Designing a Minibinder for a Phage Terminase Small Subunit

Our target was a P27 family phage terminase small subunit, or possibly one domain of it, from the machinery that packages viral DNA. The site was a largely helical surface with adjoining loops, mixing hydrophobic and charged side chains.

The target sequence was: MENENLNSKELKEVPDFSTELKKLKKIFKNIPKDKKNLVQKLIESAAFMSVELTKLENYISANGVSETYQNGENQYGTKTSTEASVYNTMIKNYTSIIKQLCELLPEGLPATKEGNALMNFVTKPKGK

We started from this 64-residue, two-helix binder: MSEEYRRLLAGDRRFLRYADRVREELAAAGGSEDARDEAERTDLLFELIAKAFRMLLFYIAINE

Predicted starting complex, target first:
């Protein structure tokens, strides 16, 4: 059965919004009451973007990041596809939201200090 | 391979090693209901951060 390893052509399973939201609610269940409204909005956005980013990754993996356009007679170029452009904008918002959420975690949770340090190292300019 | 991609990949690998160490420590800590709940929440948090790294790597790869 040689061909079974290509069933989905390496497409990622798109997560269900409700499932992603439930996971996030569990991570952030102990957030102080005065921050719960902010966290609720952030995790709803993160769950939505997780679903949409996965759909866009599948599209880009199947179709590439470029599309052909005509800009004159016998003049053809390539440009970033709409899907790649949306991905590029949404991933910046998504990572910003994830960073904000991680900064809101209690410092007693083992993952928060080390995870936040690694997130900051990678997700934003260090200024140096 | 861009410098930003290399930095992100190195950060991702450091995070994964850190996450494995924490998972081992939490598994060794015991079987109380509170300890298992903390381990599950921590694992979910690590999955969240790992996904963000992977998506950022994808972002850099498609933009070079």
């Amino acid at each position: 059965m040689e061909n079974e390893n290509l069933n989905s052509k390496e497409l990622k399973e798109v997560p269900d919004f409700s499932t992603e939201l439930k996971k996030l609610k569990k991570i952030f269940k102990n957030i102080p009451k005065d921050k719960k409204n902010l966290v609720q909005k952030l995790i709803e956005s993160a769950a939505f973007m997780s679903v949409e980013l996965t759909k866009l990754e599948n599209y880009i993996s199947a179709n590439g990041v470029s599309e052909t356009y005509q800009n004159g007679e016998n003049q053809y170029g390539t440009k970033t596809s709409t899907e790649a452009s949306v991905y590029n904008t949404m991933i910046k918002n998504y990572t910003s939201i994830i960073k904000q959420l991680c900064e809101l975690l209690p410092e007693g949770l083992p993952a928060t200090k080390e995870g936040n340090a690694l997130m900051n190292f990678v997700t934003k300019p260090k200024g140096k | 391979m861009s410098e930003e991609y290399r930095r992100l990949l190195a950060g991702d690998r450091r995070f994964l090693r850190y996450a494995d160490r924490v998972r081992e420590e939490l598994a060794a800590a015991g079987g109380s209901e509170d300890a298992r709940d903390e381990a599950e929440r921590t694992d979910l948090l690590f999955e969240l951060i790992a996904k963000a790294f992977r998506m950022l790597l994808f972002y850099i790869a498609i933009n070079e």

Every structure and binding outcome here was computed, not measured. A script chose the substitutions, and each candidate was compared with the parent sequence, meaning the best design up to that point.

The first candidate changed isoleucine 49 to leucine and arginine 54 to histidine. Basically, this pushed predicted binding sharply downward. Ile49 had rested against target Cys102 and Gly115, whereas leucine met Met119 instead. Arg54 had formed a salt bridge with target Glu57, and the shorter, mostly neutral histidine found no lasting partner. Either change could have been responsible.

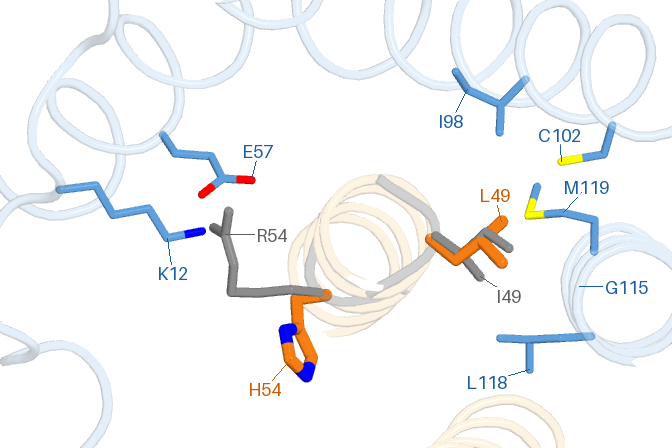
Isoleucine 49 to leucine and arginine 54 to histidine near target Cys102, Met119 and Glu57, with old side chains gray, new ones orange and target residues blue. These views use one predicted model apiece and draw its polar contacts as dashes; the description keeps to bonds found in a majority of the models.

We then swapped in glutamate 38 to isoleucine and lysine 51 to arginine, and the binder ended up a stronger one in the prediction. Glu38 had only grazed the target, while isoleucine settled against its Leu109, a plausible hydrophobic gain. Arg51 kept lysine's salt bridge to target Glu20 and hydrogen bond to Ser50. A few packing contacts elsewhere disappeared, but this became the parent sequence.

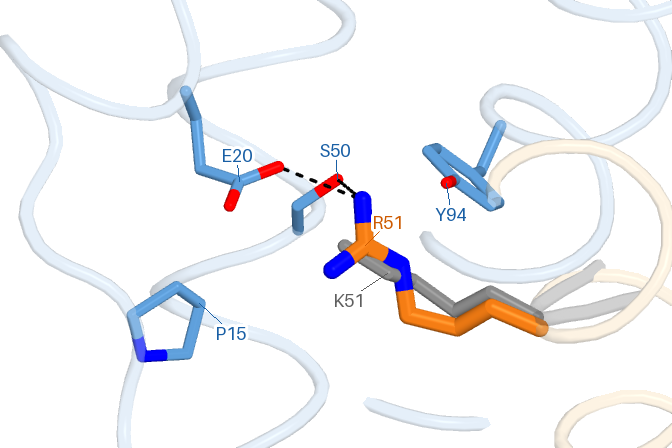
Lysine 51 to arginine, with target Glu20 and Ser50.

Next came arginine 51 to lysine and phenylalanine 53 to tyrosine. According to the prediction, this variant bound far worse than the parent sequence. Lysine retained the same partners, but Tyr53 left target Glu114 and Leu118 for Val122. The added hydroxyl may have suited that spot poorly, though the reversal at 51 could also have mattered.

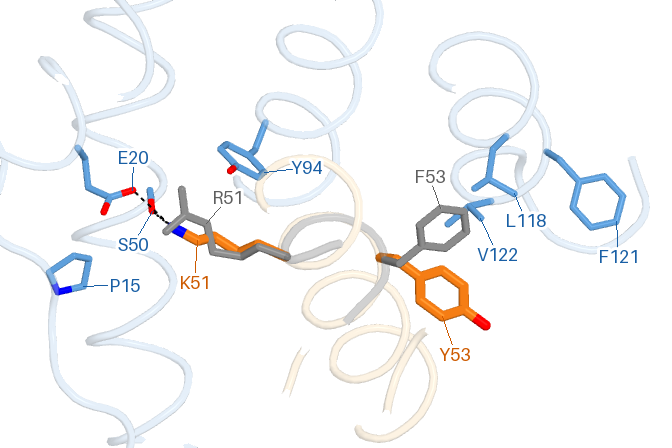
Arginine 51 to lysine and phenylalanine 53 to tyrosine, with target Glu20, Leu118 and Val122.

For predicted binding, glutamate 3 to alanine with glutamate 47 to lysine was severely detrimental. The complex could not be placed reliably. Glu3 had made no consistent contact, but Glu47 had paired with target Lys23, so turning that attraction into repulsion was the likelier cause.

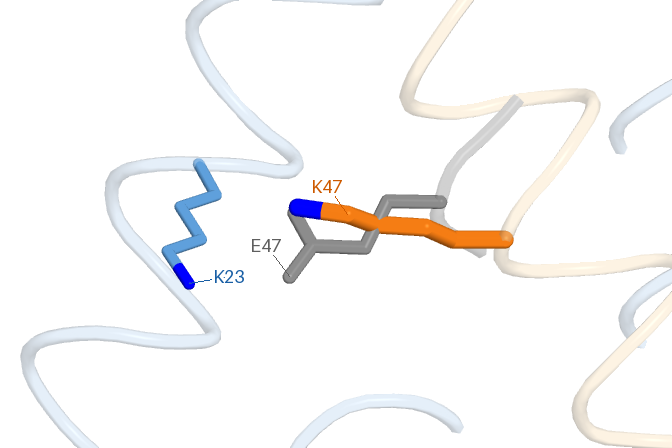
Glutamate 47 to lysine beside target Lys23, with the variant overlaid on the parent's pose.

With leucine 8 to alanine and phenylalanine 53 to tyrosine, the binder's modelled hold loosened greatly. The small alanine lost leucine's contact with target Phe121, and Tyr53 kept target Glu114 but traded Leu118 for Ala117. The binder shifted, and its Arg41 lost its hydrogen bonds to the target backbone. Tyrosine had again left Leu118, although again alongside another substitution.

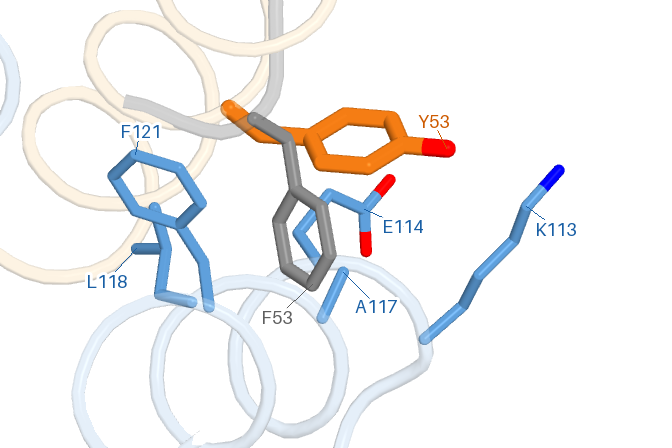
Phenylalanine 53 to tyrosine, with target Glu114, Ala117 and Leu118.

Changing arginine 41 to leucine and phenylalanine 53 to lysine basically drove predicted binding steeply down. Arg41 had hydrogen-bonded to the backbone of target Lys26 and Ile27, which a leucine side chain cannot do. Lys53 held no stable contact where the aromatic ring had lain against target Leu118. The binder moved, and its Asp37 lost a salt bridge to target Lys29.

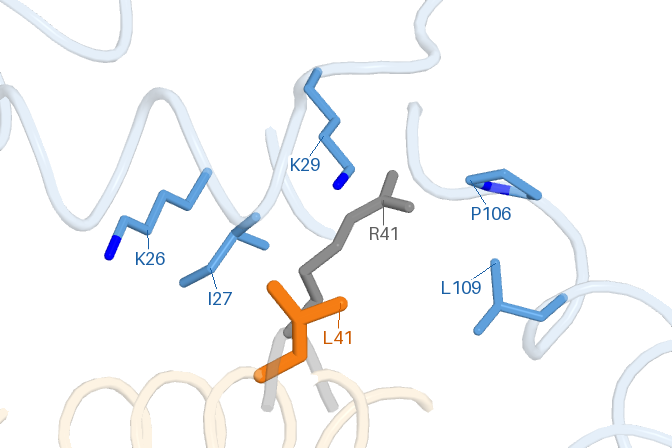
Arginine 41 to leucine, with target Lys26, Ile27 and Lys29.

Swapping in arginine 7 to proline and asparagine 63 to arginine left a much weaker predicted binder. Arg7 had leaned on target Phe121, and Asn63 had hydrogen-bonded to target Asn88. Neither replacement kept a steady contact. Proline, lacking a backbone amide hydrogen, may also have disturbed the first helix.

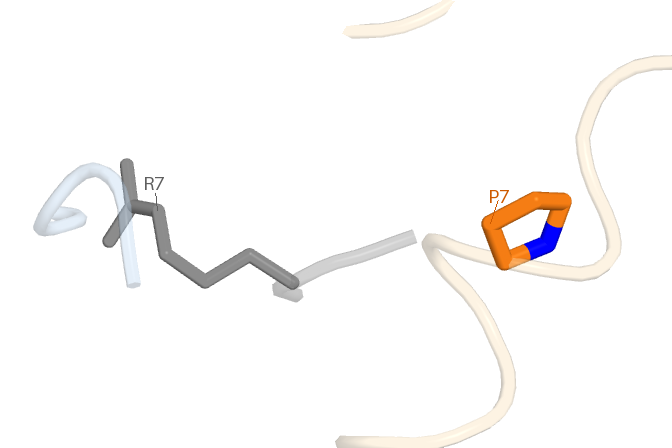
Arginine 7 to proline, with the old binder overlaid on the new pose and no target residue near enough to draw.

According to the prediction, the candidate with glutamate 4 to tryptophan and glutamate 40 to alanine bound about as well as the parent sequence. Trp4 lay against target Phe121 and Lys124, where glutamate had hardly reached, while Ala40 gave up a salt bridge to target Lys26. Gain and loss may have cancelled, or both may have been minor. We kept the parent sequence.

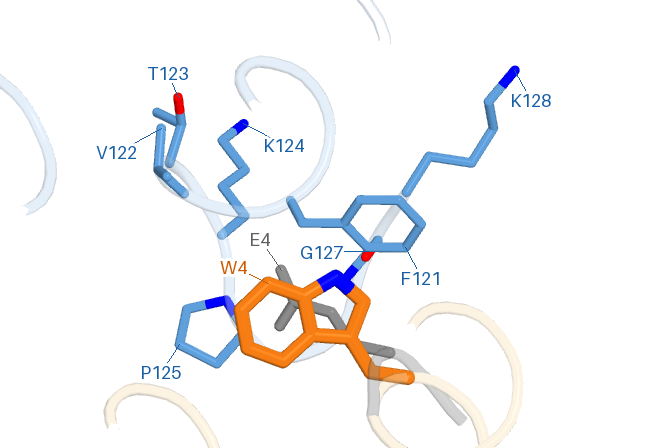
Glutamate 4 to tryptophan, with target Phe121 and Lys124.

For binding, alanine 52 to tryptophan with methionine 55 to leucine was computed to be detrimental. Ala52 had scarcely met the target, whereas tryptophan reached its Tyr94, Ile98 and neighbors and hydrogen-bonded to Thr95. Leu55 kept methionine's partners, target Leu53 and Tyr94, and added packing against Tyr87. These richer contacts did not explain the decline.

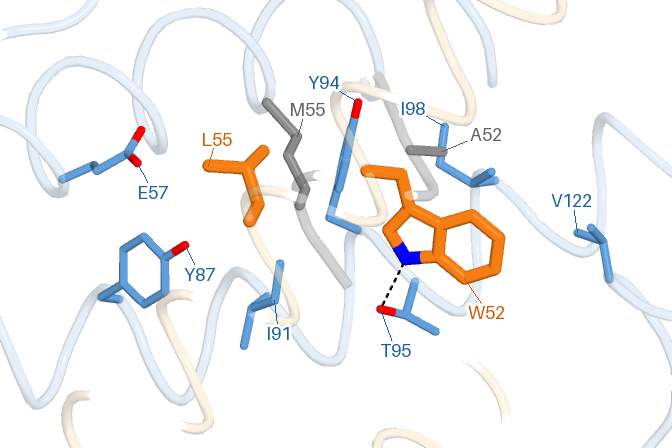
Alanine 52 to tryptophan and methionine 55 to leucine, with target Tyr87, Tyr94, Thr95 and Ile98.

With glutamate 40 to histidine and leucine 44 to glutamine, the predicted hold slackened drastically, and no dependable arrangement emerged. Leu44 had nestled against target Ile27 and the hydrocarbon stems of Lys23 and Lys26. Since the Glu40 salt bridge had been removed earlier without a net penalty, I suspected the polar glutamine more.

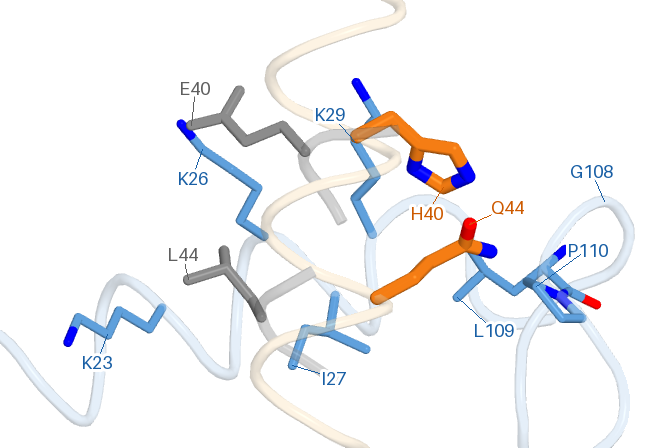
Glutamate 40 to histidine and leucine 44 to glutamine near target Lys23, Lys26 and Ile27, overlaid on the parent's pose.

Methionine 55 to isoleucine with phenylalanine 58 to lysine sent predicted binding far downward. The binder's position became uncertain. Phe58 had covered target Glu57, Ile60 and Tyr87, and lysine offered no comparable flat, nonpolar face. Isoleucine, branching close to the backbone, may also have fitted methionine's place badly.

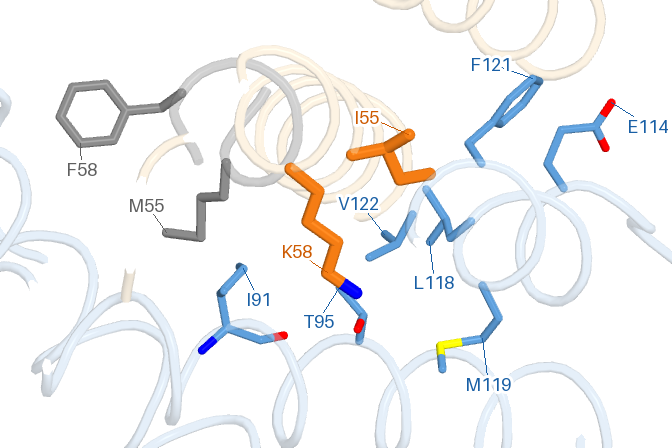
Methionine 55 to isoleucine and phenylalanine 58 to lysine, overlaid on the parent's pose, with target Ile91, Thr95 and Leu118.

We swapped in phenylalanine 53 to leucine and isoleucine 62 to threonine, and got a far weaker binder in the model. Leu53 met target Val122 instead of Glu114 and Leu118, hinting that hydrophobicity alone was not enough there. The smaller, more polar Thr62 lost target Ile60 and only brushed Val65.

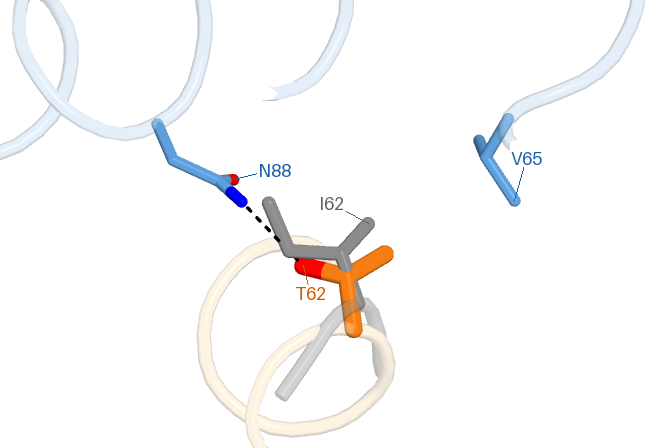
Isoleucine 62 to threonine near target Val65 and Asn88, with the old binder overlaid on the new pose.

The candidate carrying leucine 8 to glutamate and methionine 55 to leucine was predicted to bind worse than the parent sequence. Glu8 still touched target Phe121, though now with a charged side chain, and Leu55 again added Tyr87 to methionine's packing partners. Both Leu55 candidates had declined, casting suspicion on leucine without a clear reason in its contacts.

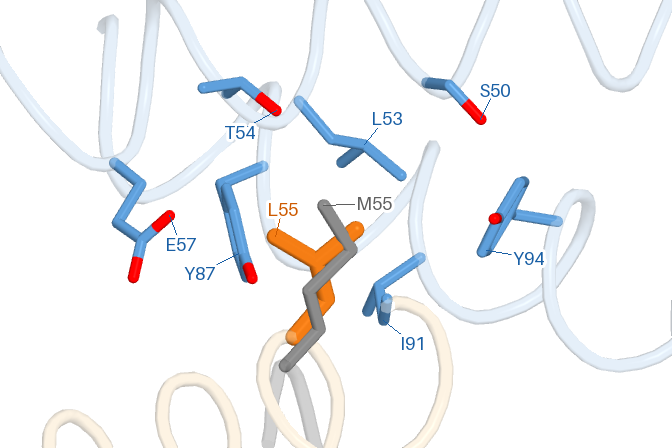
Methionine 55 to leucine, with target Leu53, Tyr87 and Tyr94.

For predicted binding, isoleucine 38 to methionine with leucine 45 to glutamate was highly detrimental. No trustworthy complex resulted. Methionine preserved the nonpolar character facing target Leu109. Leu45, however, had sat against target Ile27 and Leu105, where burying a negative charge was probably costly.

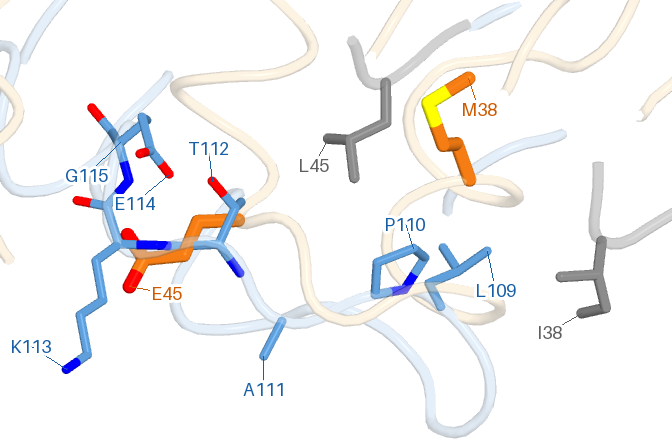
Isoleucine 38 to methionine and leucine 45 to glutamate, overlaid on the parent's pose, with target Leu109, Pro110 and Ala111.

With valine 22 to threonine and phenylalanine 58 to lysine, the computed hold weakened dramatically. Thr22 came into fuller contact with target Pro110 than valine had. But the binder shifted, and Lys58 lost the ring's packing and landed near the like charge of target Lys12. This reinforced the inference that lysine was unsuited to position 58.

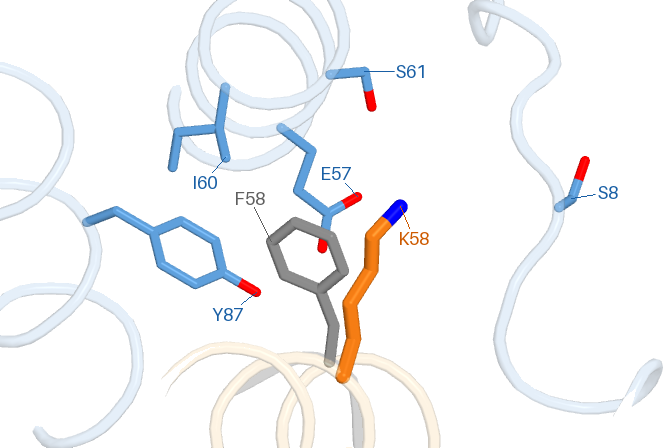
Phenylalanine 58 to lysine, with target Glu57, Ile60 and Tyr87.

Arginine 41 to glutamine with leucine 56 to glutamate pushed predicted binding a long way down. Gln41 kept the hydrogen bond to the backbone of target Ile27 and added one to Asn30, but lost Lys26, Lys29 and Leu109. Residue 56 left target Thr95 and Leu118 for Val122, bringing a charge to a hydrophobic surface. Either could have prompted the accompanying shift in pose.

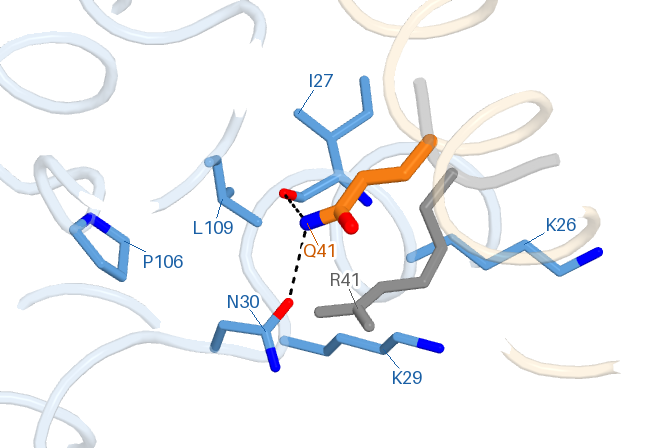
Arginine 41 to glutamine, with target Lys26, Ile27 and Asn30.

Swapping in glycine 11 to glutamate and methionine 55 to phenylalanine gave a stronger predicted binder. Phe55 kept target Leu53, Tyr94 and the backbone hydrogen bond to Tyr87, and also reached Ser50 and Ile91. The ring plausibly filled this hollow better than methionine or leucine. Glu11 only skimmed the target, though replacing glycine may have steadied the helix. Elsewhere, binder Arg54 gained a salt bridge to target Glu57, while Arg51 lost its hydrogen bond to Ser50. This became the parent sequence.

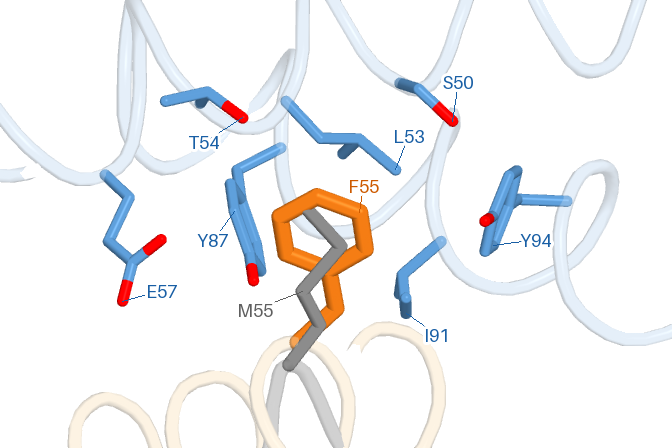
Methionine 55 to phenylalanine, with target Ser50, Leu53, Ile91 and Tyr94.

According to the prediction, the variant with phenylalanine 58 to arginine and isoleucine 62 to leucine bound far worse than the new parent sequence. It could not be positioned with any certainty. Leucine was a modest change from the isoleucine facing target Ile60 and Val65, so suspicion fell again on a positive charge replacing the ring at 58.

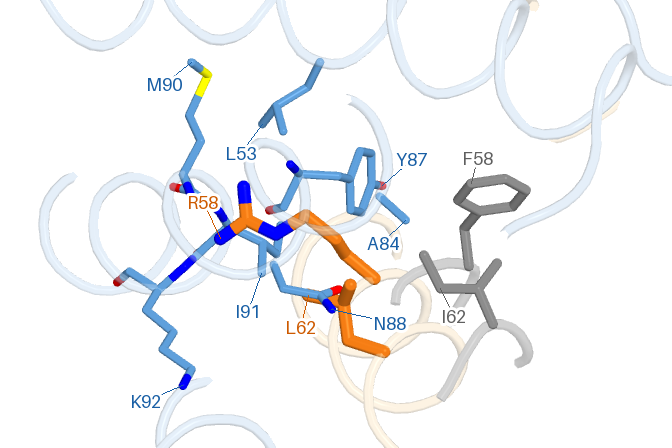
Phenylalanine 58 to arginine and isoleucine 62 to leucine near target Tyr87, Asn88 and Ile91, overlaid on the parent's pose.

For predicted binding, isoleucine 38 to arginine with leucine 56 to alanine was roughly neutral. Arg38 hydrogen-bonded to the backbone of target Gly108, where isoleucine had packed. Ala56 gave up most of leucine's contact with target Leu118, Phe121 and Val122. The new bond may have offset that loss, and the parent sequence stayed.

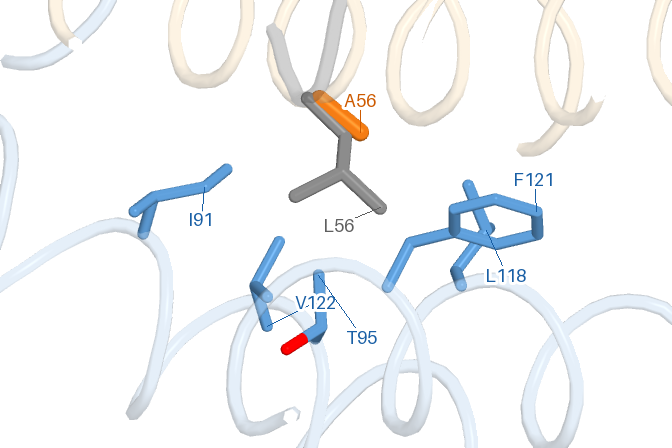
Leucine 56 to alanine, with target Leu118, Phe121 and Val122.

The best design therefore carried glycine 11 to glutamate, glutamate 38 to isoleucine, lysine 51 to arginine and methionine 55 to phenylalanine. It was predicted to bind far better than the start, with a confidently modelled interface.

Its sequence was: MSEEYRRLLAEDRRFLRYADRVREELAAAGGSEDARDIAERTDLLFELIARAFRFLLFYIAINE

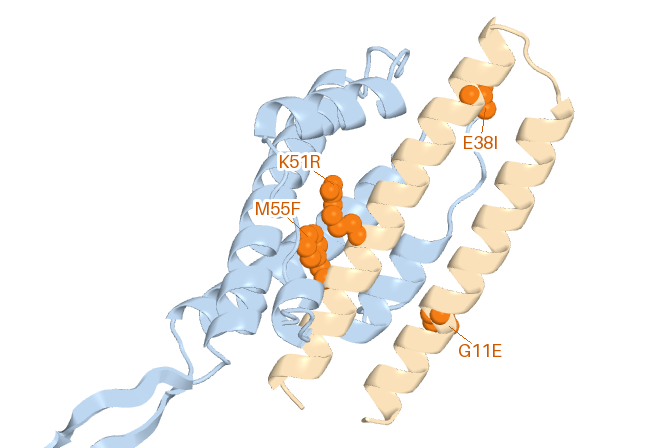
The final complex, with the target pale blue, the binder pale orange and side chains differing from the start as orange spheres.

So what did this target want? Substitutions came in pairs, so individual preferences remained inferences. The predictions favored a hydrophobic face along the binder's second helix: leucines at 44 and 45 against target Ile27, isoleucines at 49 and 62, and phenylalanines at 53, 55 and 58, facing target Leu118, Tyr94 and Tyr87 respectively. The first helix added packing against target Phe121.

Around that face, they favored Arg41 bonding to the target backbone, Glu47 toward target Lys23, Arg51 and Arg54 toward target Glu20 and Glu57, and Asn63 toward target Asn88. Positions 4, 38, 40 and 56 showed some latitude. What the predictions suggested avoiding was polarity at 44, negative charge at 45 or 56, positive charge at 47 or 58, leucine or isoleucine at 55, and replacing Arg41 or Phe53.